Client: What is the target, and where is the site?

Consultant: It is a plant dynein light chain, from Pentapetalae, possibly just one domain of it. The site is mostly helical, with a little strand and loop alongside.

Client: The target sequence is: MLTVRILAADMPGFMQAHAFRCARTTLDSLEKFSSKHMAFNLKKEFDKGYGPAWHCIVGSSFGSFVTHSTGCFLYFSMDKLYILLFKTKVRSNAPH

The starting nanobody, numbered sequentially along its chain, is: EVQLVESGGGLVQAGGSLRLSCVASGITISNHEMAWYRQPPGNERDWVATIFDDESVYADSVKGRFTVSRDNAKNTLYLQMNSLEPEDTATYYCWDRLNDIWGQGTLVTVSS

Modelled complex:
Amino acid sequence: MLTVRILAADMPGFMQAHAFRCARTTLDSLEKFSSKHMAFNLKKEFDKGYGPAWHCIVGSSFGSFVTHSTGCFLYFSMDKLYILLFKTKVRSNAPH
Amino acid sequence: EVQLVESGGGLVQAGGSLRLSCVASGITISNHEMAWYRQPPGNERDWVATIFDDESVYADSVKGRFTVSRDNAKNTLYLQMNSLEPEDTATYYCWDRLNDIWGQGTLVTVSS
Repeated sequence: MLTVRILAADMPGFMQAHAFRCARTTLDSLEKFSSKHMAFNLKKEFDKGYGPAWHCIVGSSFGSFVTHSTGCFLYFSMDKLYILLFKTKVRSNAPH
Repeated sequence: EVQLVESGGGLVQAGGSLRLSCVASGITISNHEMAWYRQPPGNERDWVATIFDDESVYADSVKGRFTVSRDNAKNTLYLQMNSLEPEDTATYYCWDRLNDIWGQGTLVTVSS
């Protein structure tokens, strides 16, 4: 049984719940766990659901310091996995 | 049968406003996570806004210009679009995330 622990958050509650479901579904669907696959699924799901550019880091031990869009930051753990999920603005050379 | 039907699209000059409606039938959407997406000509479908309960979130490109809301009595989701720009030209779709149901879309064309 995997318990989610919120370590830091700047994110609406329904978006946090979405991230937890995506992470749990990914763990349940894999024969072999892959932190890269977890990070990919979370990033892809959040880009689709809330627009780019989301970033996701998954691991058992890492340091991080990031700048993120307001309301778009979540750092949580599931068992021994630590998951950092955040959004930054997309820059473009195209006219606005 | 269960349907989402968008309406309110049309041709509008830049700087103008439109309000889109998405009427649900066969289901009640009052407690559902609902979203608006748009598909510009020749491009992929892009997220615009999401509403759940009293909370809403917006794509950066529409923040401050668009407002998502719903009227539970009319079982209808709205998108108020102000200060429209040519880049907002797209077919707009509503989506019920809980049931994974999409509307057929309504075309918005913003002319310069």

Consultant: Every structure and binding change here is a computational prediction, not an observation. The starting nanobody is the first working design, and it has no reliable placement on the target.

Client: We begin with F52I and V57W in the binder's CDR2, with no known contacts to lose. What happens?

Consultant: Computed binding goes down, so the start stays. The placement remains uncertain, leaving no contacts to explain the drop.

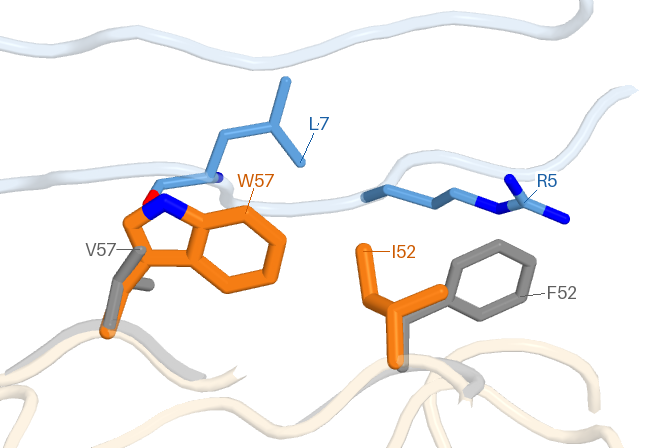
V57W and F52I near target R5 and L7, with the old binder laid onto the new pose; old side chains are gray, new ones orange and target residues blue. Throughout, dashed lines are the polar contacts of just the one model drawn; the description keeps to bonds found in a majority of the models.

Client: What about T50A in CDR2 and R97K in CDR3, again without known contacts?

Consultant: The variant ranks lower and is set aside. It loses a hydroxyl and changes the shape of a positive side chain, but without a dependable pose the cause is unclear.

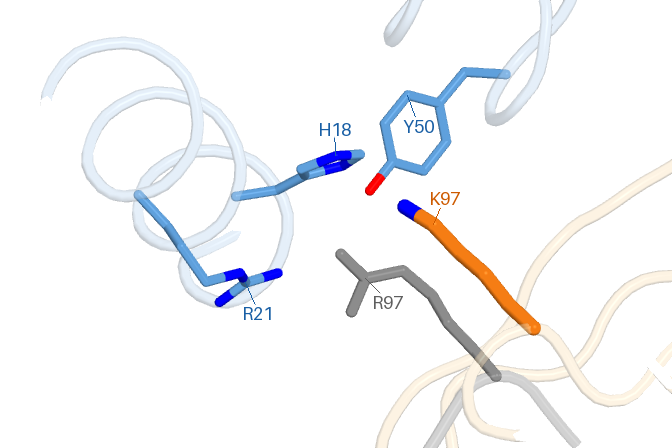
R97K with target H18, R21 and Y50.

Client: And E33Q in CDR1 with F52Y in CDR2? Neither old residue has an established partner.

Consultant: This is expected to be a stronger binder and becomes the working design. A pose emerges, with Q33 touching and hydrogen-bonding to the target's Y50, and Y52 against its F14. Removing a charge may suit this aromatic patch, though either mutation could be responsible.

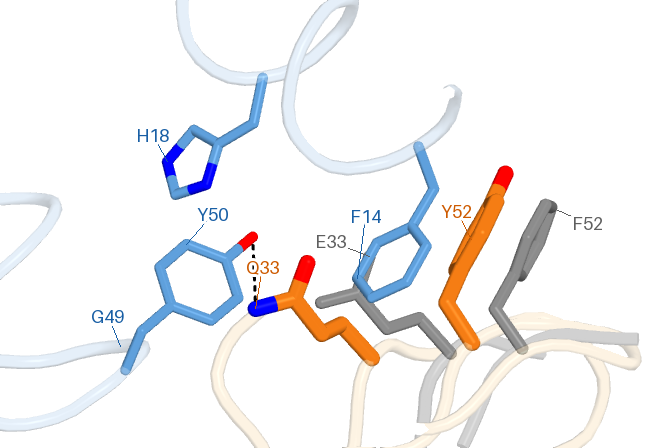
E33Q and F52Y with target F14, H18, G49 and Y50.

Client: Next come E55H in CDR2 and R97Y. E55 lies against the target's F14. R97 touches and hydrogen-bonds to target H18 and forms a salt bridge with E45, but sits near the like-charged R21.

Consultant: The modelled interface deteriorates sharply and the pose becomes unreliable, so neither is kept. Tyrosine cannot form the salt bridge, though the change at 55 may matter too.

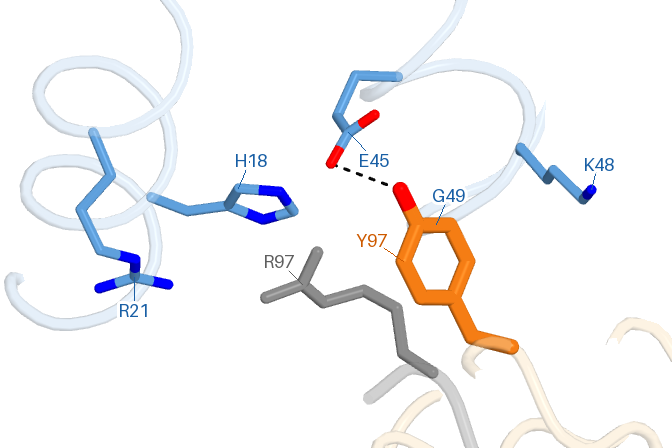
R97Y with target H18, R21, E45, K48 and G49.

Client: How about Y52E and R97S? Y52 rests on the target's F14, and R97 has those same contacts.

Consultant: Computed binding is essentially unchanged, and the working design stays. S97 has no lasting contact, while E52 still meets F14 and adds a salt bridge to the target's R21. That gain, with relief of the repulsion from R21, may offset the lost arginine contacts.

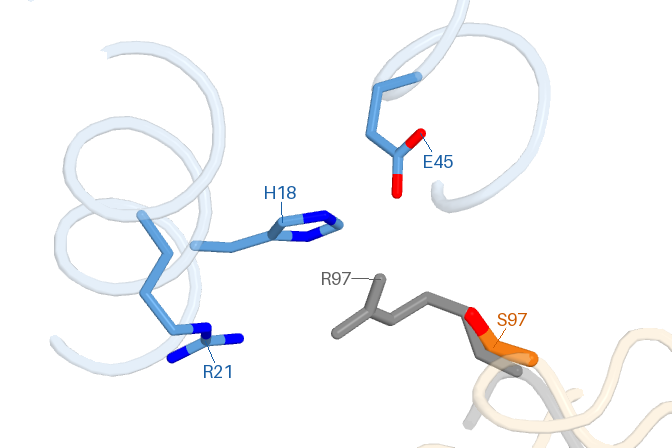
R97S with target H18, R21 and E45.

Client: What of Q33G with D100P in CDR3? Q33 touches and hydrogen-bonds to the target's Y50, and D100 forms a salt bridge with its K48.

Consultant: The pair is computed to be highly unfavorable and is dropped. No trustworthy pose remains. Glycine removes a contacting side chain, while proline removes a charge and constrains the loop; either could do the damage.

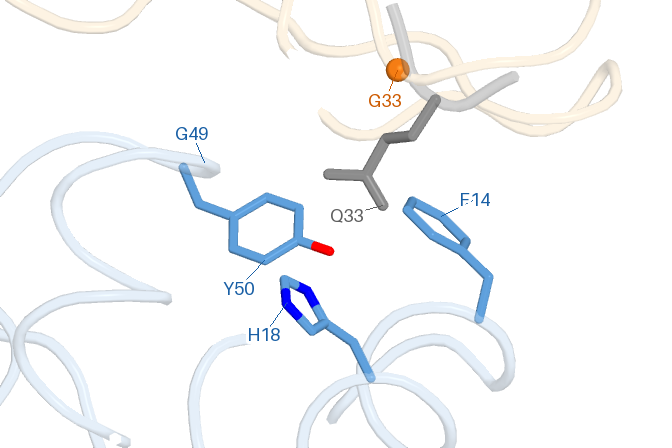
Q33G with target F14, H18, G49 and Y50.

Client: Now Y52L and V57L. Both old residues touch the target's F14, and V57 also reaches its M15.

Consultant: This ranks far lower, with no secure placement, and is discarded. Both leucines are hydrophobic, so the trouble may be their shape against this patch.

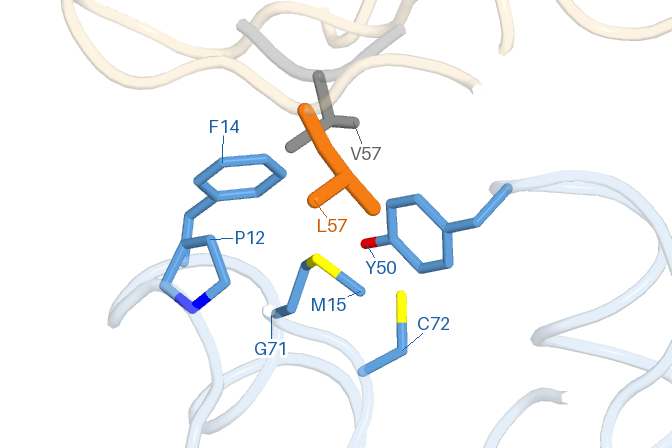
V57L with target P12, F14, M15 and Y50.

Client: Then S30I and Q33L, both in CDR1? S30 has no steady partner, and Q33 still engages the target's Y50.

Consultant: The modelled interface improves greatly, giving a new working design. L33 lies against Y50 without the hydrogen bond, and I30 stays out of contact. Binder R97 also stops pressing on the target's H18 and moves clear of its R21. Leucine on an aromatic ring and less repulsion are plausible reasons, but an indirect effect of I30 remains possible.

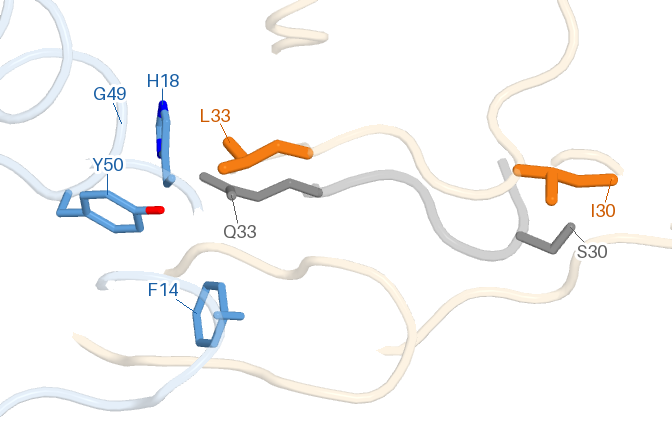
Q33L and S30I with target F14, H18, G49 and Y50.

Client: Consider V57Y with W95D in CDR3. V57 now touches the target's Y50, and W95 covers its K48 and G49.

Consultant: Computed binding falls steeply and the pose is no longer credible, so both are rejected. Aspartate cannot replace tryptophan's broad surface, even with a lysine nearby, and tyrosine may crowd position 57.

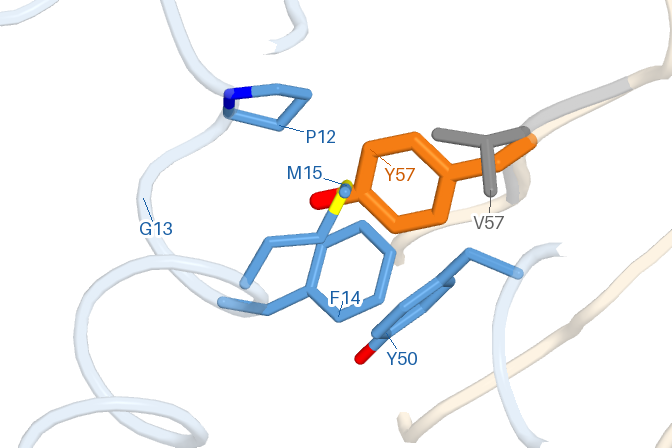
V57Y, laid onto the earlier design's pose, with target P12, F14, M15 and Y50.

Client: What about L33E and D100N? L33 sits on the target's Y50, and D100 pairs with its K48.

Consultant: Expect a much weaker predicted binder, without a settled pose. We keep the working design. The mutations put a charge beside an aromatic ring and remove one from a salt bridge, and both are plausibly costly.

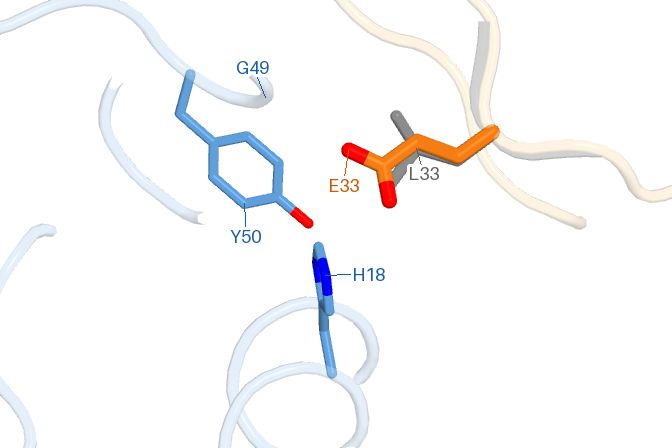
L33E, laid onto the earlier design's pose, with target H18, G49 and Y50.

Client: And Y52H with L98E in CDR3? Y52 touches the target's F14, while L98 has no regular contact.

Consultant: Computed binding goes up, and both are carried forward. H52 still meets F14 and E98 finds no partner, so the contacts do not explain the gain.

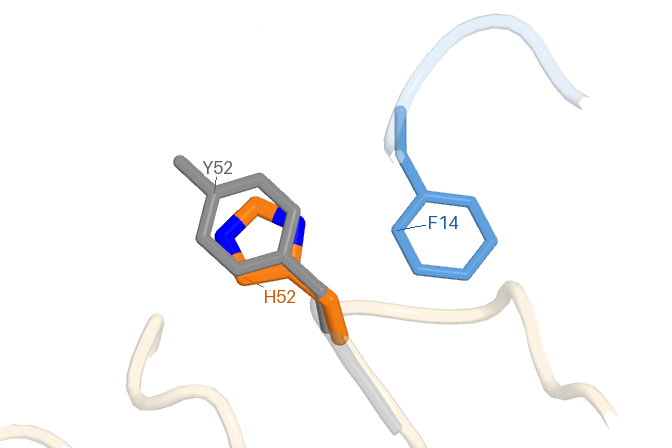
Y52H with target F14.

Client: This step pairs N31G in CDR1 with H52M. N31 has no stable contact, and H52 leans on the target's F14.

Consultant: It ranks higher and takes over as the working design. M52 keeps the F14 contact, and G31 makes none. Flexible methionine may fit the ring better, or glycine may ease the loop's shape.

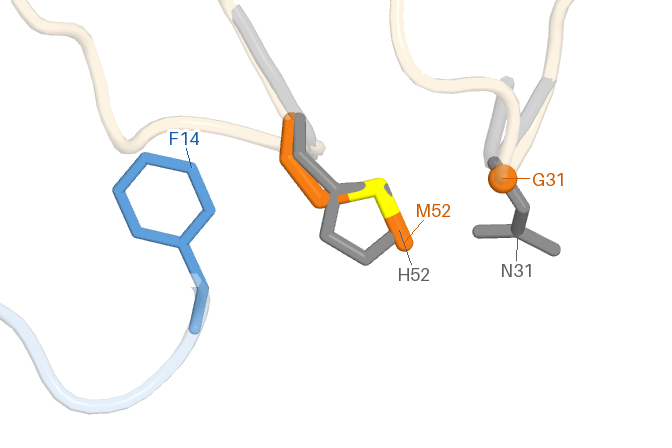
H52M and N31G with target F14.

Client: How do L33F and E55K fare? L33 contacts the target's Y50, and E55 its F14.

Consultant: The modelled interface deteriorates badly, so they are left behind. F33 reaches target H18 and G49 as well as Y50, and K55 still touches F14. However, binder V57 loses target M15 and binder W95 loses target G49. The larger ring may displace its neighbors, although the charge reversal could also contribute.

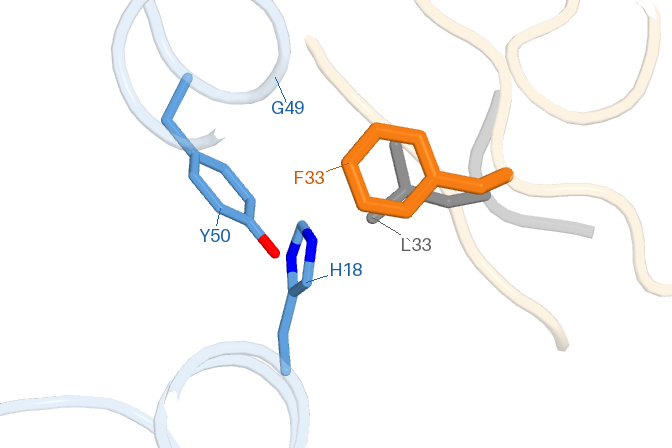
L33F with target H18, G49 and Y50.

Client: And L33I with E55L, starting from those same contacts with target Y50 and F14?

Consultant: That is computed to be very unfavorable and is not adopted. The placement becomes doubtful. Isoleucine branches closer to the backbone than leucine and may fit poorly, but losing the acid at 55 could matter as well.

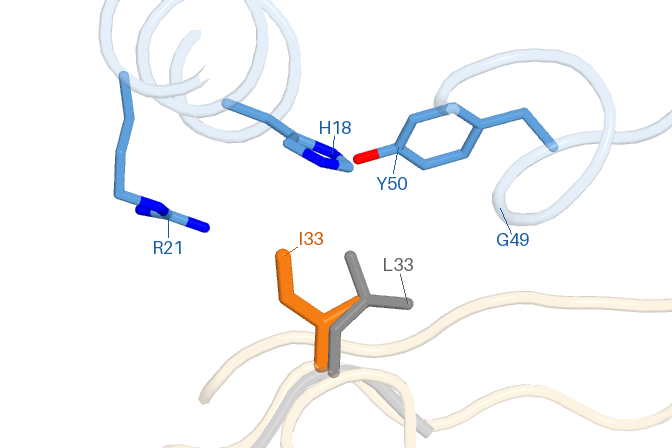
L33I with target H18, R21, G49 and Y50.

Client: Suppose L33I comes with R97G instead. L33 touches the target's Y50, and R97 forms a salt bridge with its E45.

Consultant: Computed binding drops heavily, and the working design stands. I33 meets target H18 instead of Y50, G97 has no steady partner, and the binder's framework W47 loses its hydrogen bond to the backbone of target G49. The changes seem to disturb the seating around Y50.

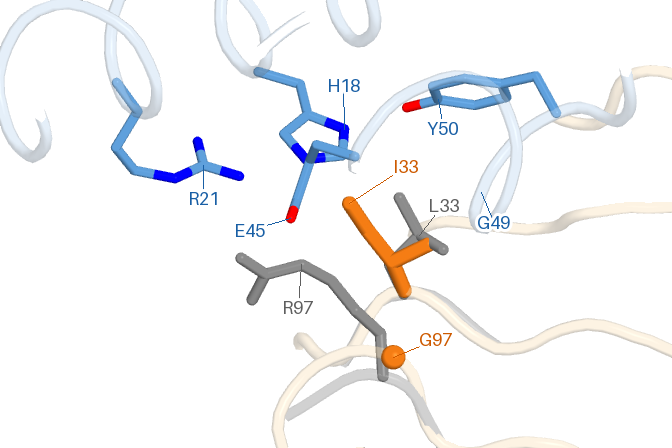
L33I and R97G with target H18, R21, E45, G49 and Y50.

Client: What about M52I and R97E? M52 lies on the target's F14, and R97 pairs with its E45.

Consultant: This is expected to be a far weaker binder, so we pass on it. I52 keeps F14, but E97 puts a negative charge beside E45. Binder W47 loses its hydrogen bond to target G49, and binder V57 leaves target F14 and M15. Repulsion may be shifting the whole interface, with isoleucine's share unknown.

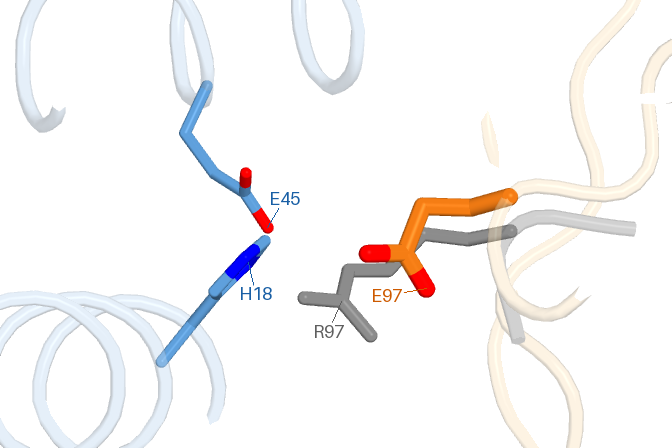
R97E with target H18 and E45.

Client: Take W95Y and R97W. W95 covers the target's K48 and G49, and R97 has its salt bridge to target E45.

Consultant: The variant ranks much lower and is not kept. Y95 touches and hydrogen-bonds to K48, and W97 spreads across target H18, E45, K48 and G49. Yet the salt bridge is gone and binder L33 leaves target Y50, so the added bulk seems to cost more useful contacts.

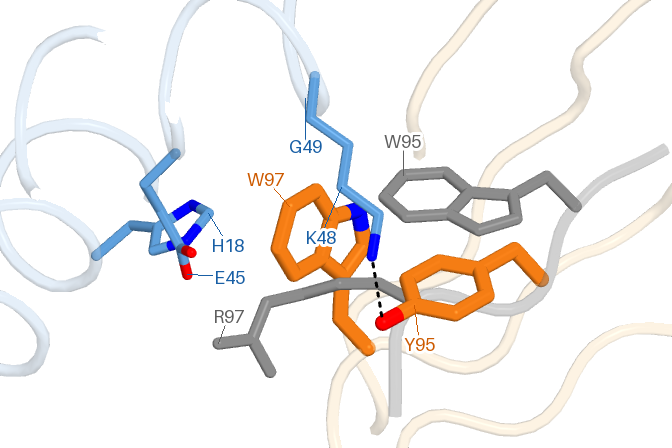
R97W and W95Y with target H18, E45, K48 and G49.

Client: And R97G with D100T? The old residues form salt bridges with the target's E45 and K48, respectively.

Consultant: Computed binding goes down, and the working design is retained. Neither new residue holds a contact, though binder L33 gains one with target F14. The lost salt bridges probably explain the decline. It is milder than when R97G came with L33I, which hints that leucine at 33 matters.

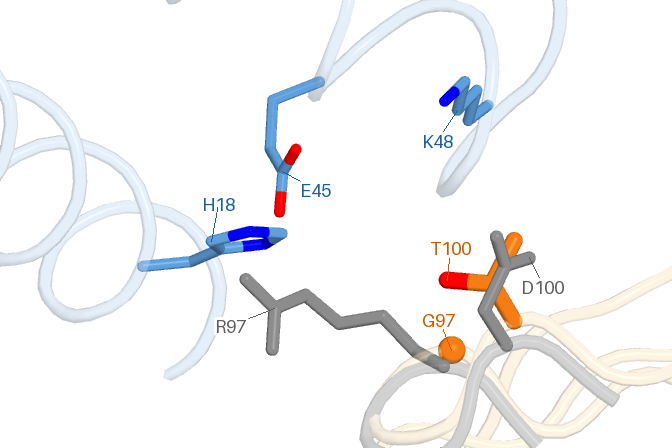
R97G and D100T with target H18, E45 and K48.

Client: Which design is best overall?

Consultant: The working design that N31G and H52M produced. Relative to the start it carries S30I, N31G, E33L, F52M and L98E. It ranks far higher and has a confidently predicted interface, though whether it really binds is unknown.

Its sequence is: EVQLVESGGGLVQAGGSLRLSCVASGITIIGHLMAWYRQPPGNERDWVATIMDDESVYADSVKGRFTVSRDNAKNTLYLQMNSLEPEDTATYYCWDRENDIWGQGTLVTVSS

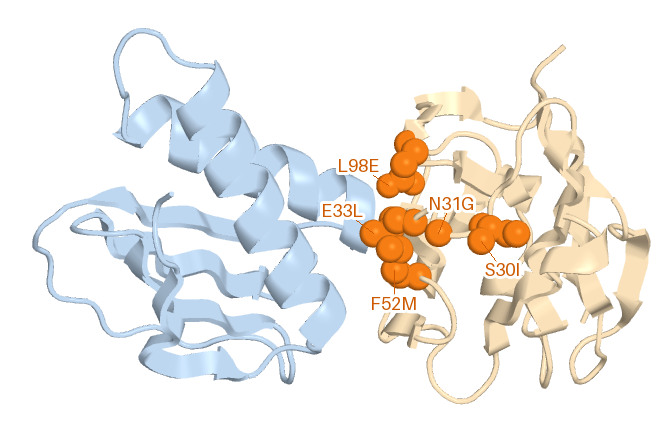
The whole final complex, with the target pale blue, the binder pale orange and side chains that differ from the start as orange spheres.

Client: So what does this target want from a binder?

Consultant: The predictions favor close, largely nonpolar contact with the target's F14, M15 and Y50. Binder L33 meets Y50, M52 and E55 meet F14, and V57 touches all three. Position 52 accepts varied side chains, with methionine in the best design, while leucine at 33 and compact valine at 57 look less replaceable.

The target's stretch from K48 to G51 takes large aromatics and backbone hydrogen bonds. Binder W95 covers K48 and G49, and binder W47 lies on Y50 and G51. Binder Y37 bonds to the K48 backbone, and binder W47 and T50 to that of G49. Around this, the predictions favor opposite charges: binder R97 with target E45, D100 with target K48, and framework D60 with target K89. Of these, Y37, W47 and D60 were never varied.

They disfavor glycine, glutamate, isoleucine or phenylalanine at 33, bigger residues at 57, an acid or a large ring at 97, and replacing E55, W95 or D100. Every mutation came paired with another, so these preferences are inferences about each position.